# Mutational analysis of a minibinder against a DUF4468 protein

The target is a DUF4468 domain-containing protein from Bacteroidota.

Target sequence: MKILLILLFFLPLISFSQDYTEVVEVPGKTAGQLYSAAREWFAKSFISADNALLMDDRVSGKIVAKGSILVVESFVRSDRYANFTIKVSFKDGRYKTEITDISVTNEAQEGSQVTTTPFKTYLDKKEYYKNNSDPDWIINNAPAGIKIGKLAAKAAAQPNQATYNLICKIESEMQDLLSKLQEEIKKSEDDW

Starting minibinder sequence: MFEELDKMLDQNPANNIRALQMIAKQLEKEIKKREKKAKSEEEKPSLKSLKNILASIKMAIFFQ

This is the structural model for those sequences.
Amino acid sequence: MKILLILLFFLPLISFSQDYTEVVEVPGKTAGQLYSAAREWFAKSFISADNALLMDDRVSGKIVAKGSILVVESFVRSDRYANFTIKVSFKDGRYKTEITDISVTNEAQEGSQVTTTPFKTYLDKKEYYKNNSDPDWIINNAPAGIKIGKLAAKAAAQPNQATYNLICKIESEMQDLLSKLQEEIKKSEDDW
Amino acid sequence: MFEELDKMLDQNPANNIRALQMIAKQLEKEIKKREKKAKSEEEKPSLKSLKNILASIKMAIFFQ
């Protein structure tokens, strides 16, 4: 029984809904042409010292990189970064992009205290953060015997609004990575 | 029970932190009361919700 419970818990952790994966058909392009276009995109897009090319294998047609992007900038609180692994694999006429291992780093302005949390931890509670970001929802769903006024509900919602916005921002940024790579690959028609 | 204090907050923003601190203390007392009286697993979700509201209010106070 213990092993079955561990396996059930483990299965949700490997859920494909947290990863951003797509296969894009590009008829008329070889694996080598697709690789070259994607490599140029990485050179343009991943120039920060915080980004690292982990694997660049022209023969096997794979590029693996770690990325980090600013998703929350705060004068009063810590900046937040989304970290991820992006893998692009190439075959004649198509490529596959996989964005995995997404995490959120909370970094103080001078960078001395760092915490990192898997993005799945936030996503598993997305509905909670959505509901609890709304003061009216908090008022209407308060536990029995508790009446929460408008201003207290607004205060209670505030941290959850920030977290909900963070979740939505990271989702948007991951989709933008997929889209911008596709744009670069398709616009790299052979103009010699 | 907390609605009267909340109305006072709307009228005078300079008092917001102190009124929120009072609300937080009352929530702490209510949580402890319910923890002592809780005899079933069915009461744990309501108690968790109160603890989450308290934590969010404390965080909002911190950033005032």

All structures and outcomes described here are computed predictions, not measurements.

## 1. p.Phe63Gln

The p.Phe63Gln mutant is expected to be a stronger binder than the starting design. Near the end of binder helix 3, phenylalanine rests against target Arg77, whereas glutamine meets Val76. A flexible, polar side chain may suit this edge of the interface better than an aromatic ring. The mutant becomes the template for further mutations.

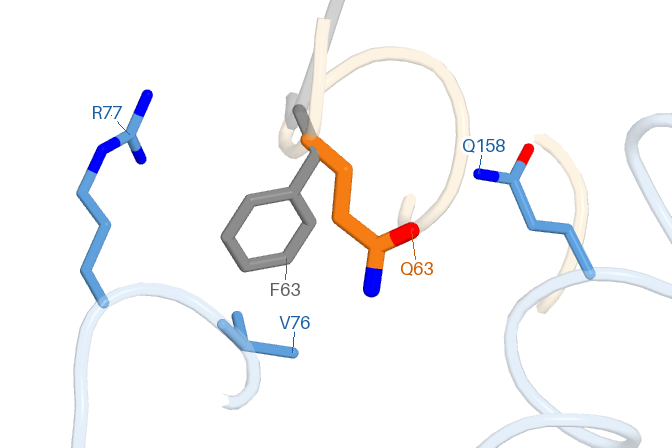
p.Phe63Gln beside target Val76, Arg77 and Gln158, with the old side chain gray, the new one orange and target residues blue. Here and below, any dashes link polar atoms that lie close in one sampled model; a bond that most other predictions lack is treated as absent in the text.

## 2. p.Gln63Arg/p.Gln64Asp

Together, p.Gln63Arg/p.Gln64Asp are predicted to be strongly deleterious. In the template, Gln63 touches target Val76 and the terminal Gln64 has no lasting partner; the mutant cannot be placed reliably. Arginine might be repelled by target Arg77, but the two effects cannot be separated. Both mutations are dropped.

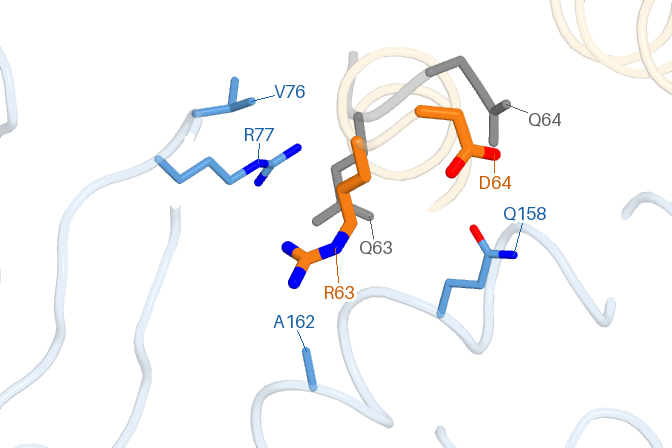
p.Gln63Arg/p.Gln64Asp near target Val76, Arg77, Gln158 and Ala162.

## 3. p.Asp6Val/p.Arg34His

A much weaker binder is expected from p.Asp6Val/p.Arg34His, and the template stands. Asp6, in binder helix 1, hydrogen-bonds to the backbone of target Lys150, Leu151 and Ala152, while Arg34, in helix 2, bonds to that of Ala144. Valine's side chain cannot hydrogen-bond and histidine has a shorter reach, so either could explain why no dependable complex emerges.

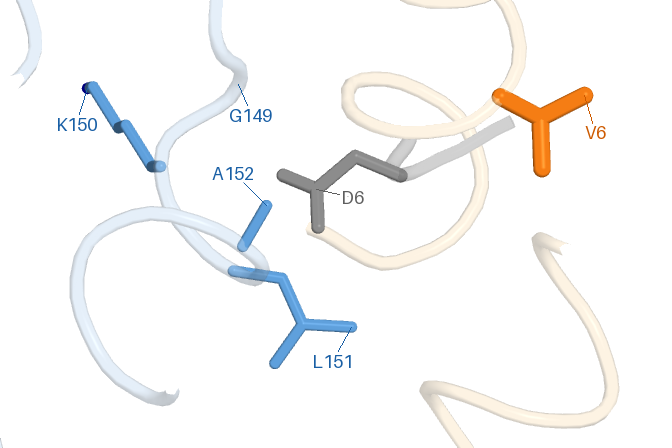
p.Asp6Val beside target Gly149, Lys150, Leu151 and Ala152.

## 4. p.Asp6Asn

The p.Asp6Asn mutation is predicted to be deleterious and is discarded. Although similar in size to aspartate, asparagine loses its hold on target residues 149–152, and new binder contacts with target Pro143 and Arg77 do not compensate. A target helix begins at Lys150, so aspartate probably caps its exposed backbone NH groups, which a neutral amide would do less well.

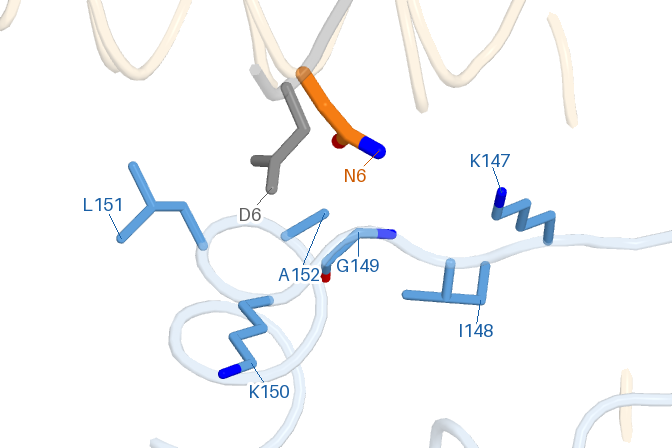
p.Asp6Asn beside target Lys147 through Ala152.

## 5. p.Ser56Asn

With p.Ser56Asn, the design is expected to be a stronger binder, and it becomes the template. Both side chains lie against target Ala156 and Pro159 from binder helix 3, but serine hydrogen-bonds to target Asn160 and asparagine to the Ala156 backbone. The longer amide may bridge the two helices better. Elsewhere, binder Phe2 loses contact with target Ile146.

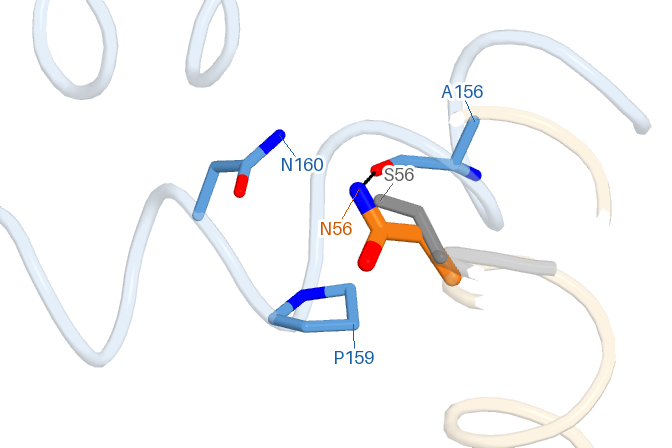
p.Ser56Asn beside target Ala156, Pro159 and Asn160.

## 6. p.Phe62Trp

The effect of p.Phe62Trp is predicted to be neutral. Phenylalanine, late in binder helix 3, only grazes target Arg77; tryptophan settles against it and adds a hydrogen bond involving the backbone. The extra contact brings no evident benefit, perhaps because it is peripheral, and Phe62 stays.

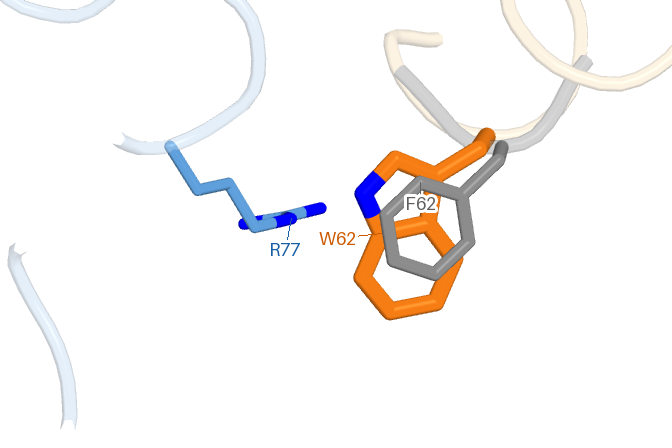
p.Phe62Trp beside target Arg77.

## 7. p.Leu20Phe/p.Ser49Asp

The p.Leu20Phe/p.Ser49Asp mutant is expected to be a far weaker binder and is set aside. Leu20, in binder helix 2, fits against target Leu151 and Ala155, while Ser49, in helix 3, skims Pro143. The mutant's position on the target is uncertain. A rigid ring may crowd the target helix, although the new charge could also be responsible.

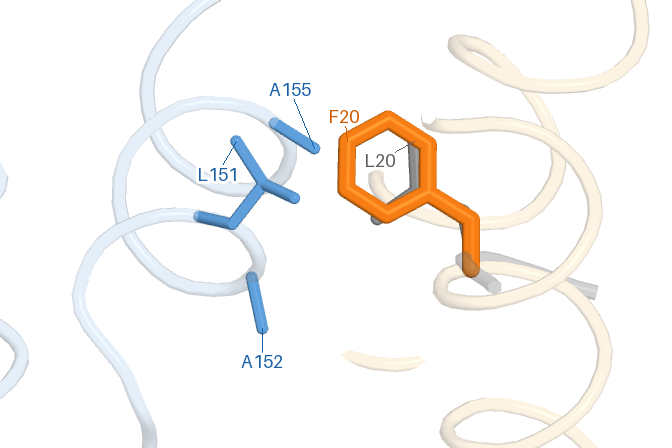
p.Leu20Phe beside target Leu151, Ala152 and Ala155.

## 8. p.Glu30Lys

On its own, p.Glu30Lys is predicted to be strongly deleterious, so the template keeps glutamate. This helix 2 residue lies against target Ile146, but with lysine no reliable binding arrangement is found. That contact alone does not explain the loss. Charge reversal may be unfavorable near a target segment carrying Lys147 and Lys150, or may disturb the binder's own fold.

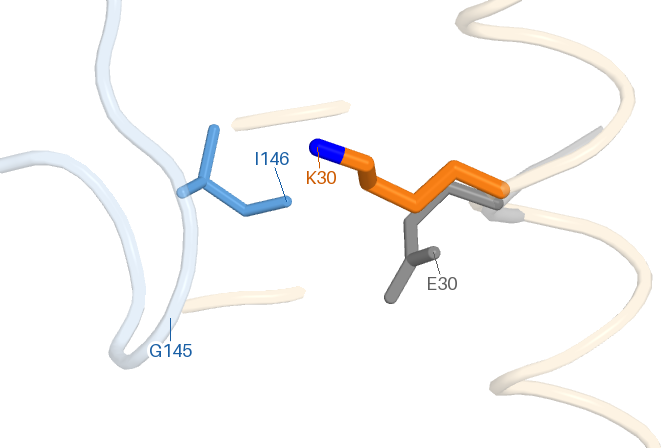
p.Glu30Lys laid onto the earlier design's pose, beside target Gly145 and Ile146.

## 9. p.Asn16Glu/p.Ser46Asp

The pair p.Asn16Glu/p.Ser46Asp is predicted to be beneficial and is carried forward. In binder helix 2, glutamate keeps asparagine's contact with target Leu151; in helix 3, aspartate sits more fully against target Pro143 than serine does. The added negative charge may complement this lysine-bearing region, but no salt bridge appears and neither mutation can be credited alone.

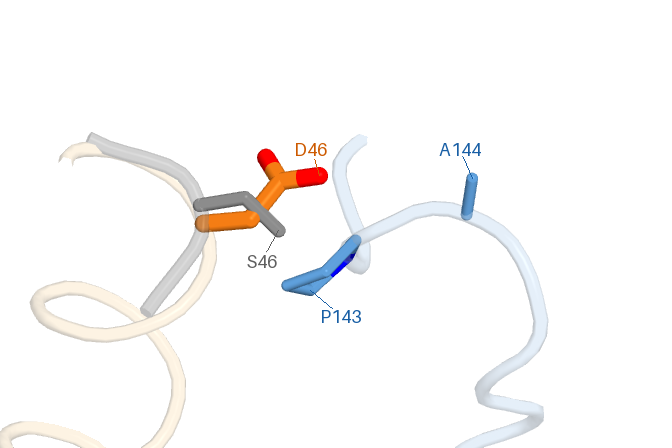
p.Ser46Asp beside target Pro143 and Ala144.

## 10. p.Phe2Val/p.Asn56Gly

A weaker binder is expected with p.Phe2Val/p.Asn56Gly, leaving the template unchanged. Valine in binder helix 1 loses phenylalanine's contact with target Lys147. Glycine gives up the hydrogen bond to target Ala156, only brushes that helix, and may also loosen binder helix 3. These losses apparently outweigh new contacts with target Pro143 and Ile138.

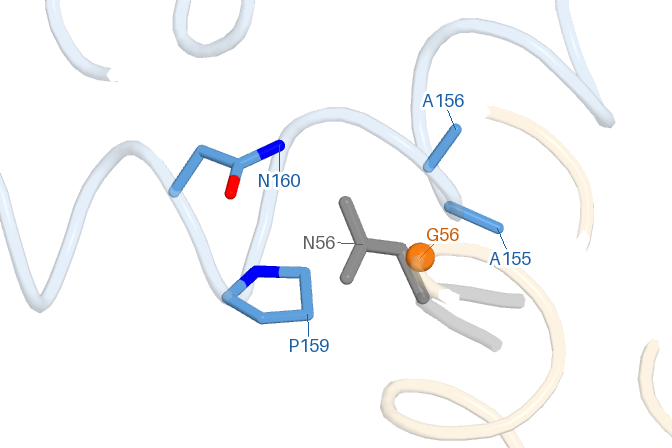
p.Asn56Gly beside target Ala155, Ala156, Pro159 and Asn160.

## 11. p.Leu50Asn/p.Ile57Ala

The combination p.Leu50Asn/p.Ile57Ala is predicted to be severely deleterious and is not kept. On binder helix 3, Leu50 covers target Pro143 and Ile146, and Ile57 meets Ala156. Making one polar and shortening the other probably strips away hydrophobic surface, and the mutant has no well-defined placement.

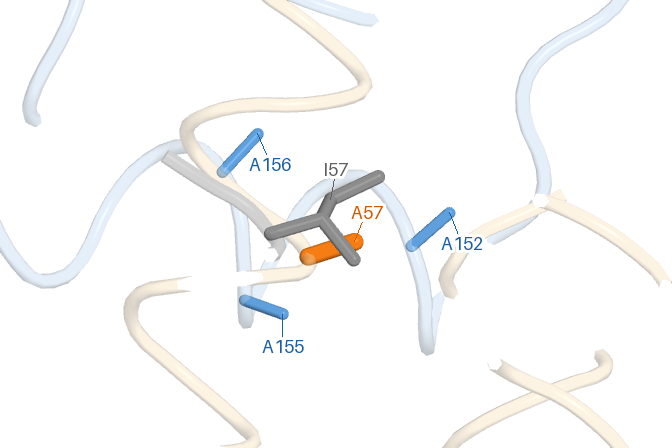
p.Ile57Ala laid onto the earlier design's pose, beside target Ala152, Ala155 and Ala156.

## 12. p.Asn52Asp/p.Ala60Val

The p.Asn52Asp/p.Ala60Val mutant is expected to be a stronger binder and replaces the template. Both sites lie in binder helix 3. Aspartate preserves the hydrogen bond to target Tyr128, possibly as a better acceptor. Valine extends alanine's contact with target Ala155 to Gln158 and Pro159, plausibly filling spare room. Either or both may supply the gain.

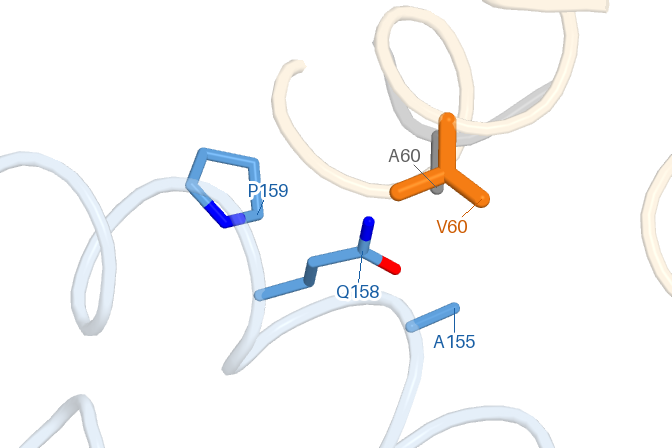
p.Ala60Val beside target Ala155, Gln158 and Pro159.

## 13. p.Arg34Leu/p.Ser49Gln

Jointly, p.Arg34Leu/p.Ser49Gln are predicted to be neutral, and neither is retained. Leucine forfeits arginine's hydrogen bond to the target Ala144 backbone. Glutamine, longer than serine, reaches the target Asn141 backbone and leans on Pro143, while binder Ile53 gains contact with target Ile148. Gain and loss may cancel, or both may be minor.

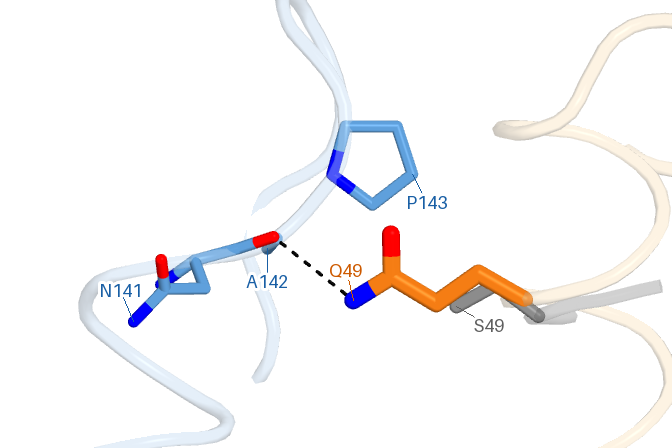
p.Ser49Gln beside target Asn141, Ala142 and Pro143.

## 14. p.Leu50Arg/p.Gln64Leu

The template is kept over p.Leu50Arg/p.Gln64Leu, which is expected to be a much weaker binder. No trustworthy complex is modelled. Since binder Gln64 has no regular target partner, the likelier cause is replacing leucine with a long, charged side chain against nonpolar target Pro143 and Ile146.

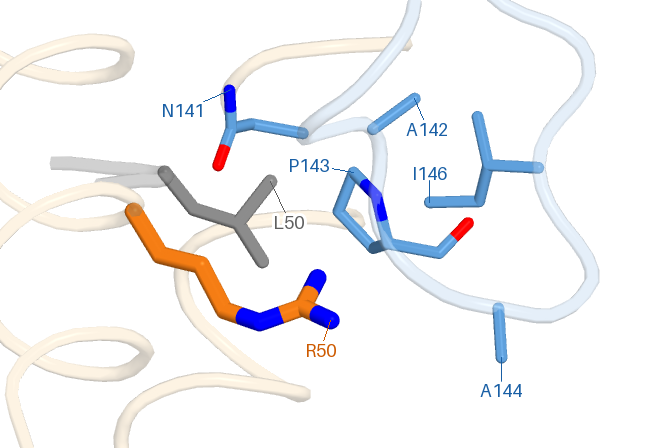
p.Leu50Arg beside target Asn141 through Ala144 and Ile146.

## 15. p.Phe2Val/p.Ser49Lys

The p.Phe2Val/p.Ser49Lys mutant is expected to bind about as well as the template, which is retained. Valine loses phenylalanine's faint contact with target Ile146 and Lys147, while lysine hydrogen-bonds to the target Asn141 backbone and lies along Pro143. Binder Glu30 and Gln63 lose their target contacts. The tolerance of valine here suggests, without proving, that glycine drives the decline in mutant 10.

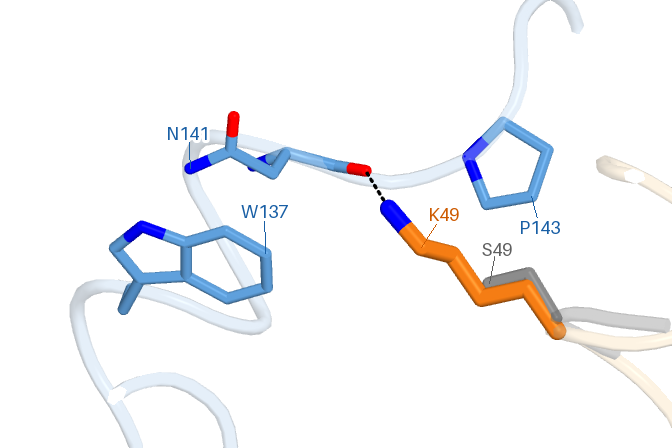
p.Ser49Lys beside target Trp137, Asn141 and Pro143.

## What the predictions favor

The best design is mutant 12, which carries p.Asn16Glu/p.Ser46Asp/p.Asn52Asp/p.Ser56Asn/p.Ala60Val/p.Phe63Gln. Its interface is modelled with confidence, and it is expected to be a far stronger binder than the starting design.

Final sequence: MFEELDKMLDQNPANEIRALQMIAKQLEKEIKKREKKAKSEEEKPDLKSLKDILANIKMVIFQQ

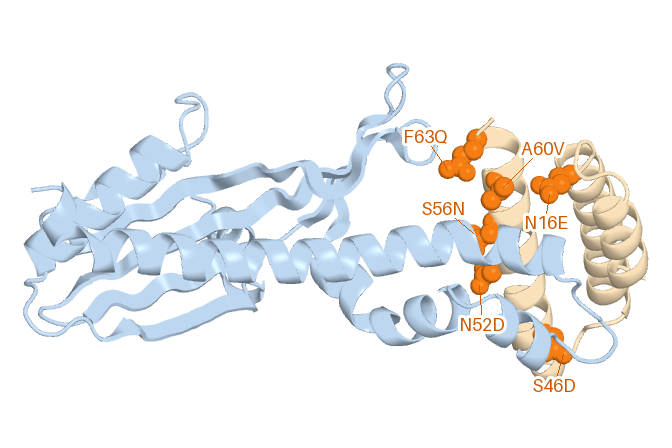
The final complex, with the target pale blue, the binder pale orange and side chains that differ from the start as orange spheres.

The predictions favor a nonpolar binder face with well-placed polar anchors. Binder Leu20, Ile23, Ile53, Ile57 and Val60 line the target helix from Leu151 to Pro159, Met59 reaches target Phe75 and Val76, and Leu50 covers the target loop at Pro143 and Ile146.

Among the binder's polar residues, single mutations support aspartate at 6 for the start of the target helix, glutamate at 30 beside the loop, asparagine at 56 for the Ala156 backbone, and glutamine at 63. Acidic residues at 16, 46 and 52, the last bonding to target Tyr128, are supported only in combinations, as is Val60. Binder positions 2, 34, 49 and 62 tolerate some change without predicted gain.

The clearest changes to avoid are neutralizing Asp6 and reversing the charge of Glu30. Paired mutations also caution against a polar or charged residue at 50, an aromatic ring at 20, arginine at 63, and shortening the side chains at 56 or 57.